# Substitutions in a minibinder against a bacterial response regulatory domain

The binder covered a mixed surface on a bacterial response regulatory domain-containing protein: an acidic cluster, a hydrophobic patch, and a neighbouring stretch of exposed aromatic and charged side chains. The 68-residue minibinder lay across this site with two helices.

Target sequence: MARKILLIEDDMALANLYKMELESKGNTVIHVAEGSLAVEAVRQNTPDVVLLDVMLPGKNGLEILQEVRDSEDIKNAKVVMLTNFGNEENVSTALELGALDYIMKYKITPSEMSDKIASLLGDSTESVVKVTD

Starting binder sequence: QPAMTEAEVEAEFLRRFREMERQFRENFAEVLRDHGGDPEAIAFFLVVYGAELGRLLREYVEKYRRAQ

This is the structural model for those sequences.
Amino acid sequence: MARKILLIEDDMALANLYKMELESKGNTVIHVAEGSLAVEAVRQNTPDVVLLDVMLPGKNGLEILQEVRDSEDIKNAKVVMLTNFGNEENVSTALELGALDYIMKYKITPSEMSDKIASLLGDSTESVVKVTD
Amino acid sequence: QPAMTEAEVEAEFLRRFREMERQFRENFAEVLRDHGGDPEAIAFFLVVYGAELGRLLREYVEKYRRAQ
């Protein structure tokens, strides 16, 4: 499945590993390492999905997600949050802001992330009704 | 905001480092159960751990410099 993916991750080694895996599946990956550039990158690239690290220098990923939701032209962007350690406040906030998923990087390989993204994009655009667990 | 001494900065760092080590150990056991036959997966998770340690060390160095 060929998708345009915006990856917002400040760690270059980790970003390269994600990018390599996602591109190996035929996707186009645009990488942004600075949170201050993230909202404009969403606007300029109109990605099929944004992979957004919560822990970014300066601007928090949840702040970026909020700003996206507050921007009428991009408020419906599909966002998957990435973090190393999730907590209930971050999960709740991300879900309230309409994130598709909240993924802990230390539990999911790049291959598993690629598969999950494909599933979320196929399922989230079909007639499937979302339910909260 | 009160200035931390060098000793207080070190104590905070060691506390956070011990907590990180504990979390890594518990999570790595799960990784081994789920991915133990895949050395590339194991190497990837070590990169994730290294990124977190790097953040902790950078915070420590900055706080230590300010305590001087």

All structures and effects described here were computed, with models assessed at the binding interface, and none was measured. Each variant was made from and compared with the parent sequence, meaning the best design at that point. Substitutions always refer to the binder.

## Polar contacts on both helices

Glu30→Tyr together with Ala51→Ile was predicted to be damaging. In the parent sequence, Glu30 on helix 1 formed a salt bridge with target Lys107, and Ala51 on helix 2 rested against target Asp11. The variant could not be placed reliably, so lost charge pairing and added bulk were only possible explanations.

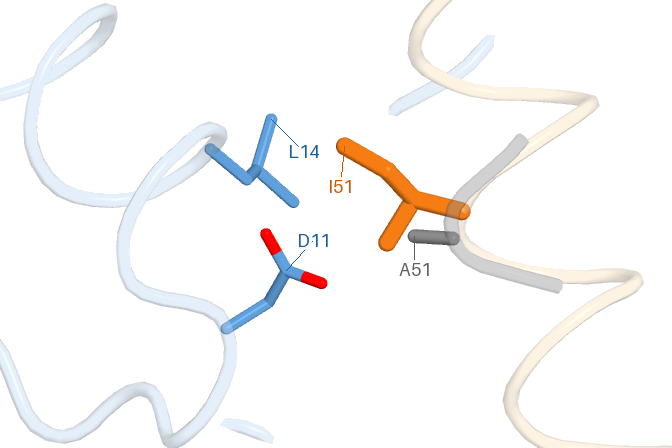
Ala51→Ile beside target Asp11 and Leu14, with the old side chain gray, the new one orange and target residues blue. Dashes in these pictures mark polar contacts in a single prediction; the text goes by what most predictions agree on, which may be fewer bonds.

Glu52→Ser, on helix 2, was expected to hurt. The glutamate had hydrogen-bonded to target Asn84 and lain against both it and Phe85. Serine may have been too short to do either, although no dependable model of the complex emerged.

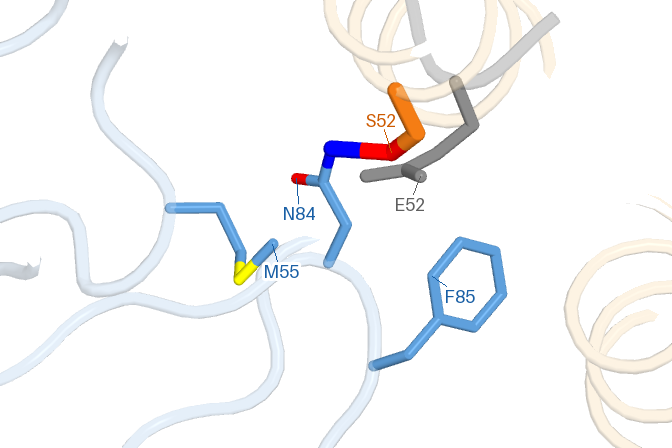
Glu52→Ser with target Met55, Asn84 and Phe85.

The helix 1 pair Leu14→Glu and His35→Arg was predicted to be tolerated, without gain, and was not kept. Binder position 14 made no stable target contact with either side chain. Where histidine had only grazed the target, Arg35 formed a salt bridge with Glu112 and a hydrogen bond to the Lys107 backbone. Binder Phe45, however, lost contact with target residues 107–109, perhaps offsetting those additions.

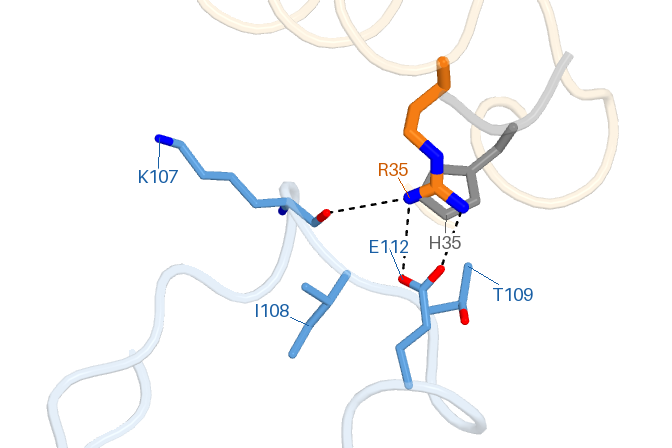
His35→Arg with target Lys107, Ile108, Thr109 and Glu112.

## The hydrophobic patch and its surroundings

Combining His35→Arg with Phe44→Trp was predicted to be advantageous, and both entered the parent sequence. Arg35 again reached target Lys107 and Glu112. On helix 2, Trp44 retained the phenylalanine's contacts with target Leu14, Leu17, Tyr18, Thr109 and Pro110, added Tyr106, and hydrogen-bonded to the backbone of Lys105 and Ile108. Its indole offers a broad face and an NH donor, which plausibly suited a nonpolar patch edged by backbone carbonyls, though this variant did not separate the two substitutions.

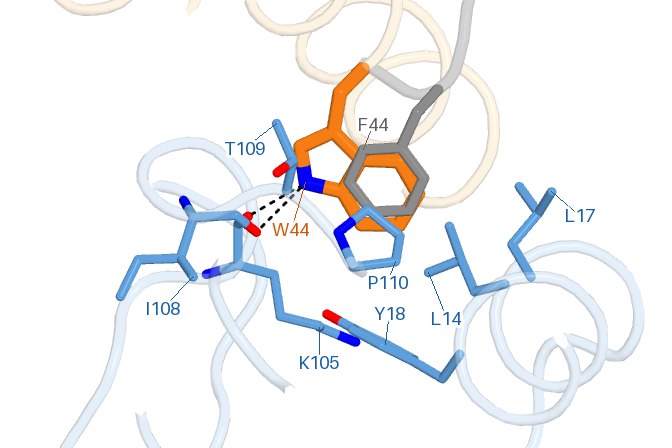
Phe44→Trp among target Leu14, Tyr18, Lys105, Ile108 and Pro110.

Tyr49→Met with Ala51→Asn was expected neither to help nor to hurt, and the parent sequence stood. Position 49, on helix 2, had no persistent target contact before or after. Asn51 kept alanine's packing against target Asp11 and Leu14 and added hydrogen bonds to Asp11 and Asn84, while binder Arg35 lost its backbone hydrogen bond. The new bonds may only have repaid the cost of taking an amide out of water.

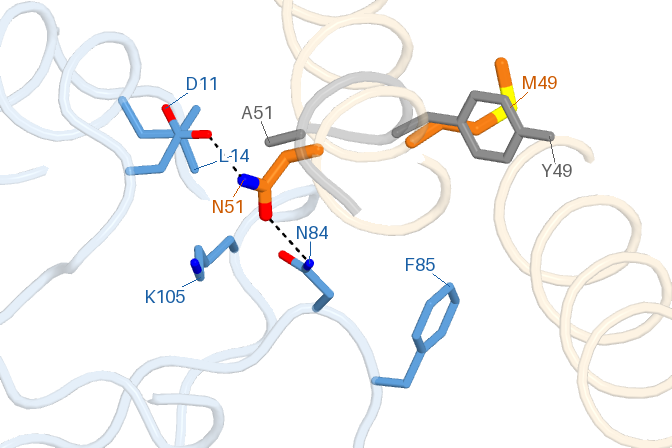
Ala51→Asn and Tyr49→Met with target Asp11, Leu14, Asn84 and Phe85.

Trp44→Phe plus Tyr49→Ile was predicted to be damaging. Phenylalanine lacks the donor through which Trp44 had bonded to the target backbone, whereas Tyr49 had held no lasting contact. This pointed tentatively to position 44, but the variant's binding geometry was too uncertain to interpret.

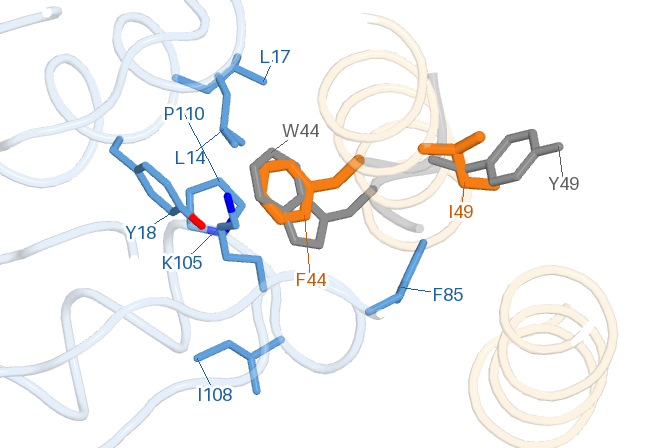
Trp44→Phe and Tyr49→Ile with target Tyr18, Phe85, Lys105 and Ile108.

On its own, Trp44→Met was expected to hurt. Methionine touched only target Tyr18 and Pro110, giving up the remaining packing and the backbone hydrogen bonds. A flexible hydrophobic chain apparently could not replace the indole.

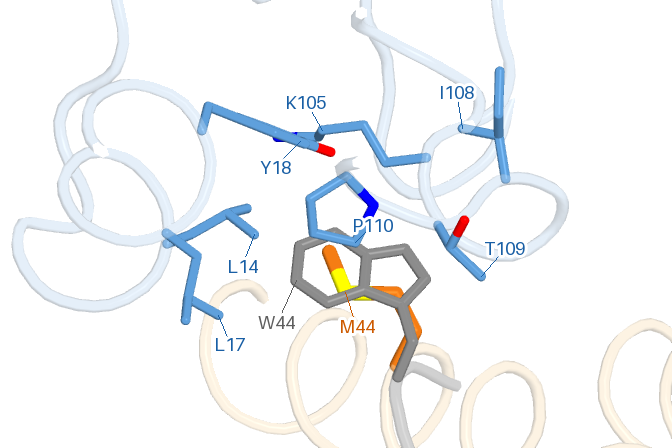
Trp44→Met among target Leu14, Leu17, Tyr18 and Pro110.

## The acidic cluster and the adjacent loop

Gly54→Arg was predicted to be advantageous and was carried forward. Glycine had offered the target no regular contact, whereas arginine formed a salt bridge with target Asp11, and binder Arg58 now paired with target Asp10. Positive charge probably complemented this acidic loop, and replacing glycine may also have steadied helix 2.

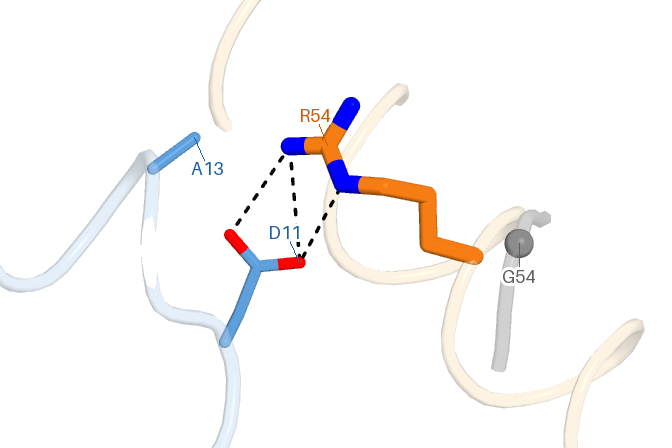
Gly54→Arg with target Asp11 and Ala13.

Together, Tyr49→Ala and Glu52→Gln were expected to help, and both were retained. Tyr49 lay against target Phe85 in this parent sequence; alanine scarcely reached that ring, and binder Phe24 gained contact with it. Gln52 preserved the glutamate's interactions with target Asn84 and Phe85 while removing a negative charge near the acidic cluster. Either repacking or reduced repulsion could have been responsible.

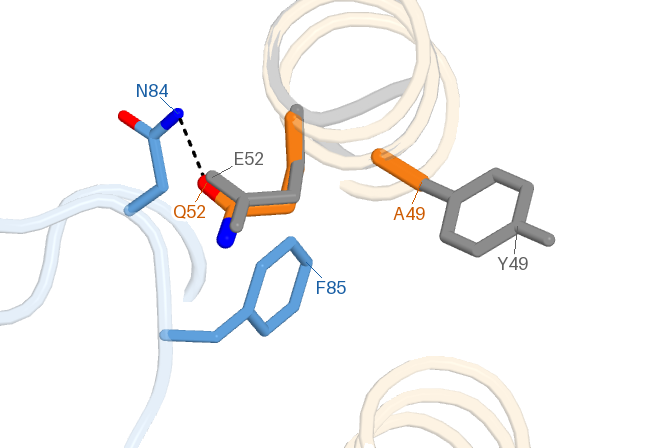
Glu52→Gln and Tyr49→Ala with target Asn84 and Phe85.

Ala51→Arg was predicted to be severely damaging. Arginine still met target Asp11 and Leu14 and even added a salt bridge to Asp11. Elsewhere, binder Glu30 lost its hydrogen bond to target Tyr106, and binder Glu40 and Val47 parted from target Thr109 and Leu17, respectively. The long side chain may have shifted the binder at a closely fitted spot.

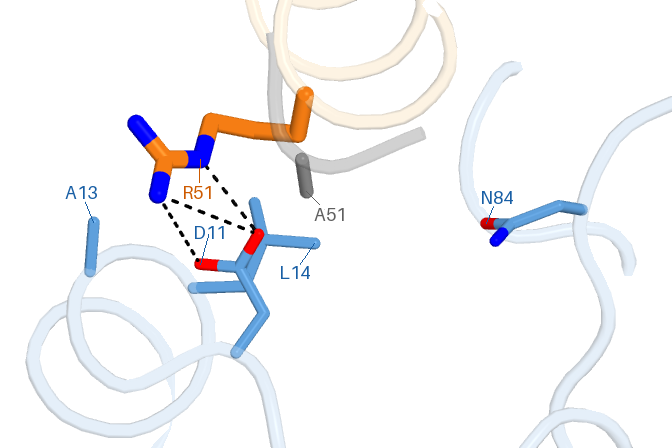
Ala51→Arg with target Asp11, Ala13, Leu14 and Asn84.

The helix 2 substitution Arg55→Val was expected to hurt. Arg55 had formed salt bridges with target Glu9, Asp10 and Asp53, and had both leaned on Met55 and hydrogen-bonded to its backbone. Valine maintained none of this network, whose value seemingly outweighed any repulsion from nearby target Lys105.

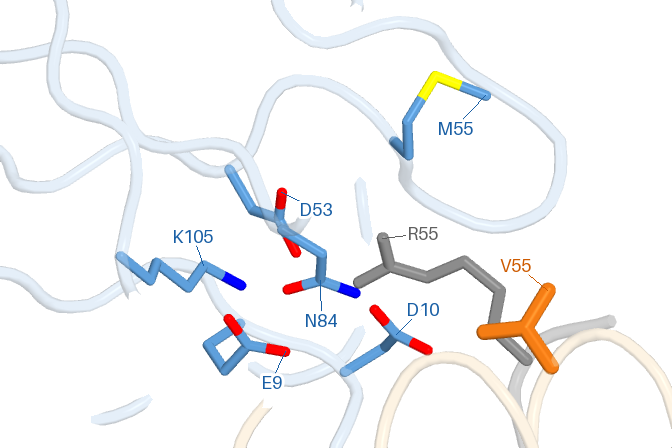
Arg55→Val with target Glu9, Asp10, Asp53, Met55 and Lys105.

## Around target Phe85 and Tyr106

A damaging effect was predicted for Ala49→Thr. Alanine's marginal contact with target Phe85 disappeared, and binder Phe24 and Asn27 also left that ring, although Gln23 gained contact. The β-branched threonine, less suited to a helix, may have disturbed local packing.

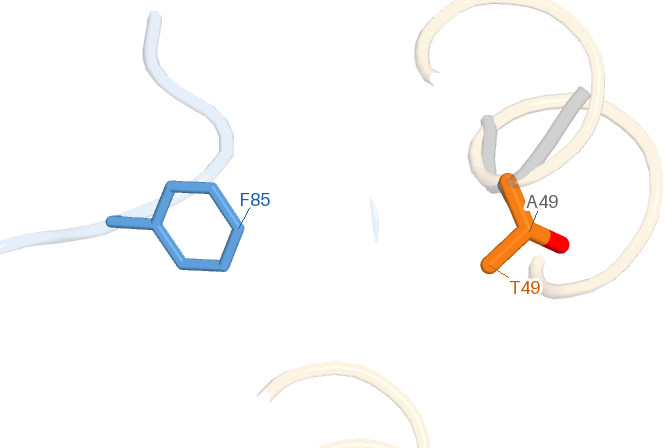
Ala49→Thr with target Phe85.

Asn27→Gly, on helix 1, was expected to help and joined the parent sequence. Asparagine had touched target Phe85 and Tyr106 and hydrogen-bonded to the latter, whereas glycine merely brushed Tyr106. Binder Gln23 and Glu30 gained packing against target Phe85 and Lys107, respectively, so removing the side chain perhaps let the helix settle more comfortably.

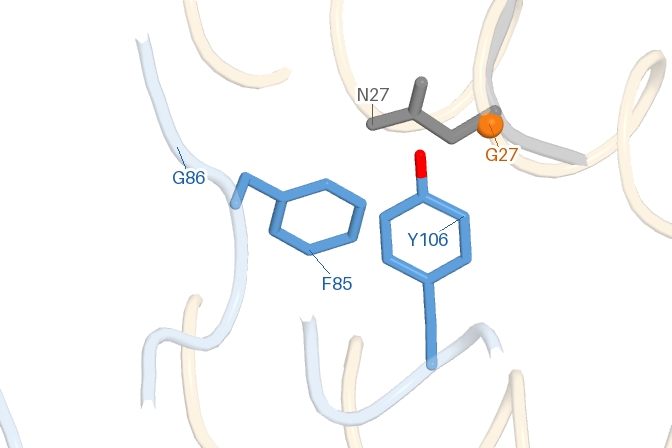
Asn27→Gly with target Phe85, Gly86 and Tyr106.

Gly27→Asn combined with Val48→Met was predicted to be strongly damaging. Asn27 recovered its former contacts. On helix 2, Met48 kept valine's contacts with target Asn84, Lys105 and Tyr106, reached Leu14, and made a backbone hydrogen bond to Asn84. Meanwhile, binder Glu30 lost its bond to Tyr106 and binder Gln52 its packing against Asn84. Undoing the glycine substitution probably contributed, and methionine may have added crowding.

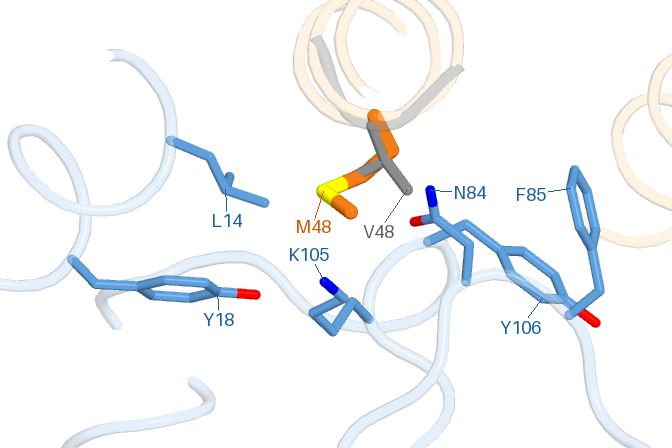
Val48→Met with target Leu14, Asn84, Lys105 and Tyr106.

## The packing face and the scaffold behind it

The pairing of Trp44→Phe and Arg54→Ser was expected to hurt. Phenylalanine still covered the hydrophobic patch but made no hydrogen bonds to the target backbone, and serine lost the salt bridge with target Asp11. Either loss could have mattered.

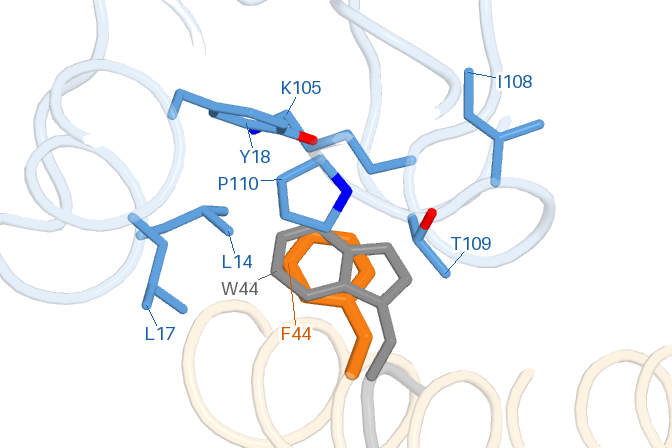
Trp44→Phe among target Leu14, Leu17, Tyr18, Ile108 and Pro110.

Phe24→Met, on helix 1, was predicted to be tolerated but offered no advantage and was not adopted. Both side chains lay against target Phe85, suggesting that this contact did not require an aromatic ring.

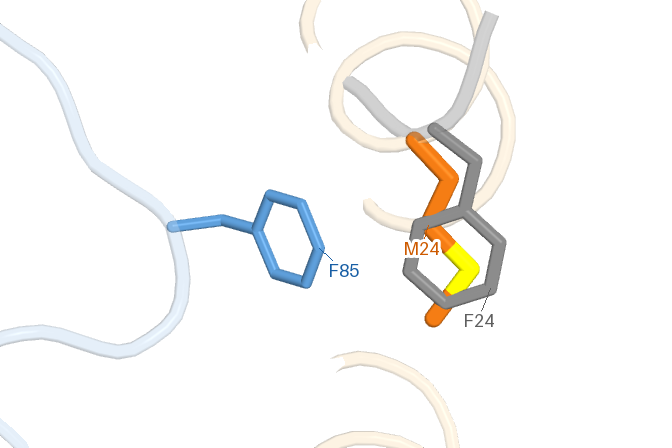
Phe24→Met with target Phe85.

Ala51→Leu was expected to hurt badly. Leucine kept contact with target Leu14 but not Asp11, binder Val48 left target Asn84, and binder Arg55 lost its salt bridges with target Glu9 and Asp53. As with arginine, a larger residue appeared to disrupt other contacts. Asparagine, tolerated earlier, may have fitted because it was compact and could bond to its polar neighbours.

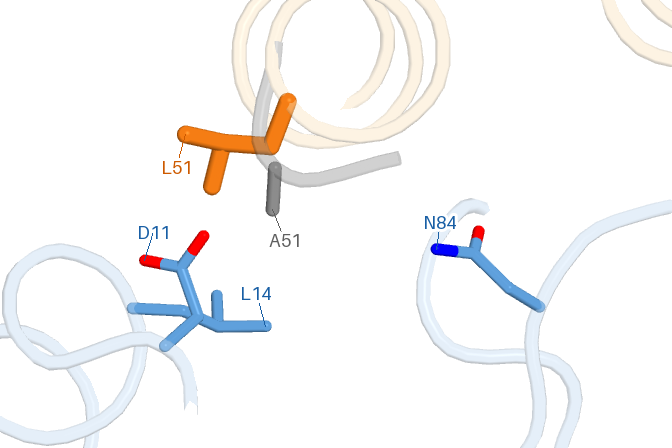
Ala51→Leu with target Asp11, Leu14 and Asn84.

Introducing Phe24→Gln with Trp44→Gln was predicted to be highly damaging. Gln24 still touched target Phe85. Gln44 kept the backbone hydrogen bonds and added a bond to target Tyr18, but no longer packed against Leu14, Tyr18 or Tyr106; binder Gln52 also lost hold of target Asn84. Hydrogen bonds seemed a poor replacement for buried nonpolar surface, although neither substitution was examined alone.

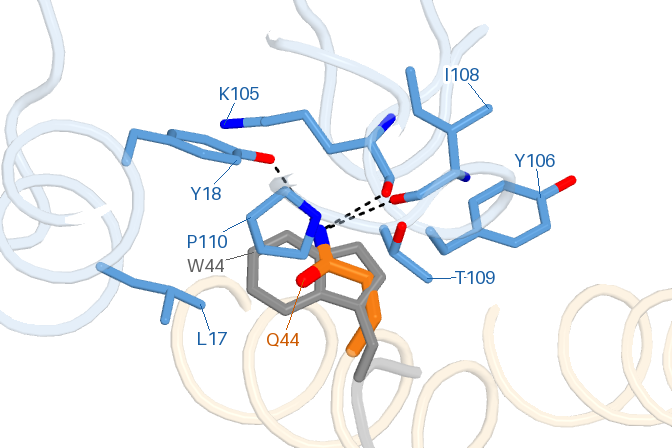
Trp44→Gln with target Tyr18, Lys105, Tyr106 and Ile108.

Glu10→Asp, on helix 1, was expected to hurt. Neither side chain consistently touched the target, so the contacts did not explain the result.

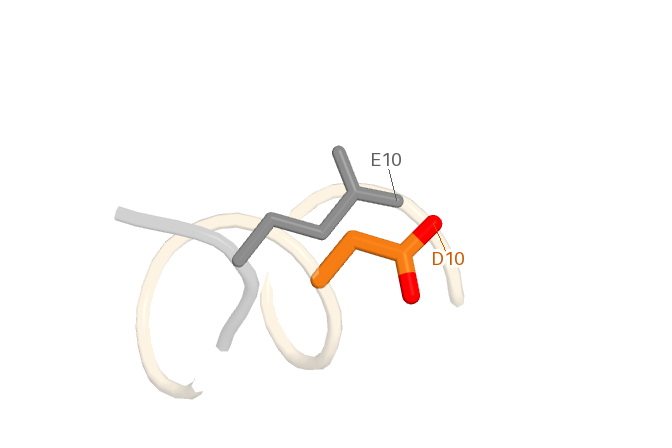
Glu10→Asp, with no target residue near enough to be drawn.

## The interface as a whole

The best design was the variant that introduced Asn27→Gly, which also carried His35→Arg, Phe44→Trp, Tyr49→Ala, Glu52→Gln and Gly54→Arg. It was predicted to be far better than the starting binder, and its interface was modelled with confidence.

Final binder sequence: QPAMTEAEVEAEFLRRFREMERQFREGFAEVLRDRGGDPEAIAWFLVVAGAQLRRLLREYVEKYRRAQ

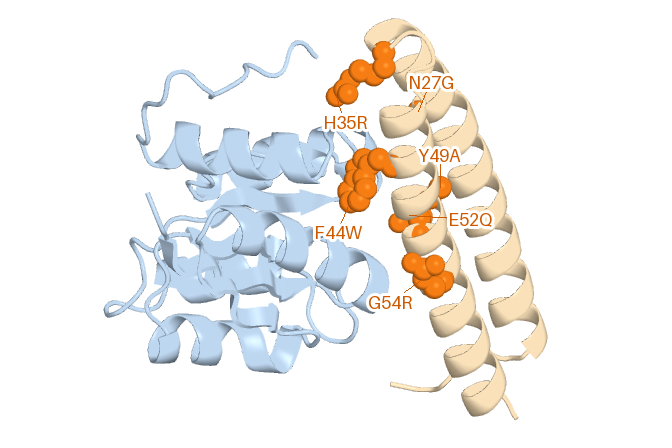
The final complex, with the target pale blue, the binder pale orange and side chains that differ from the start shown as orange spheres.

The predictions favored tryptophan at binder position 44, where it combined broad hydrophobic packing with hydrogen bonds to the target backbone. They also favored arginines at 54 and 55 facing the acidic cluster, with Arg58 alongside. At 52, a side chain long enough to bond to target Asn84 appeared preferable, while Glu30 and Arg35 supplied charge partners for target Lys107 and Glu112. Small residues suited the positions between these anchors: glycine at 27 and alanine at 49 and 51. Position 24 accepted either phenylalanine or methionine.

The predictions disfavored smaller replacements for Trp44, short side chains at 52 or 55, threonine at 49, aspartate at 10 and, especially, arginine or leucine at 51. Methionine at 48 remained suspect. An added salt bridge or hydrogen bond was no guarantee of a predicted gain, particularly when neighbouring contacts were lost in exchange.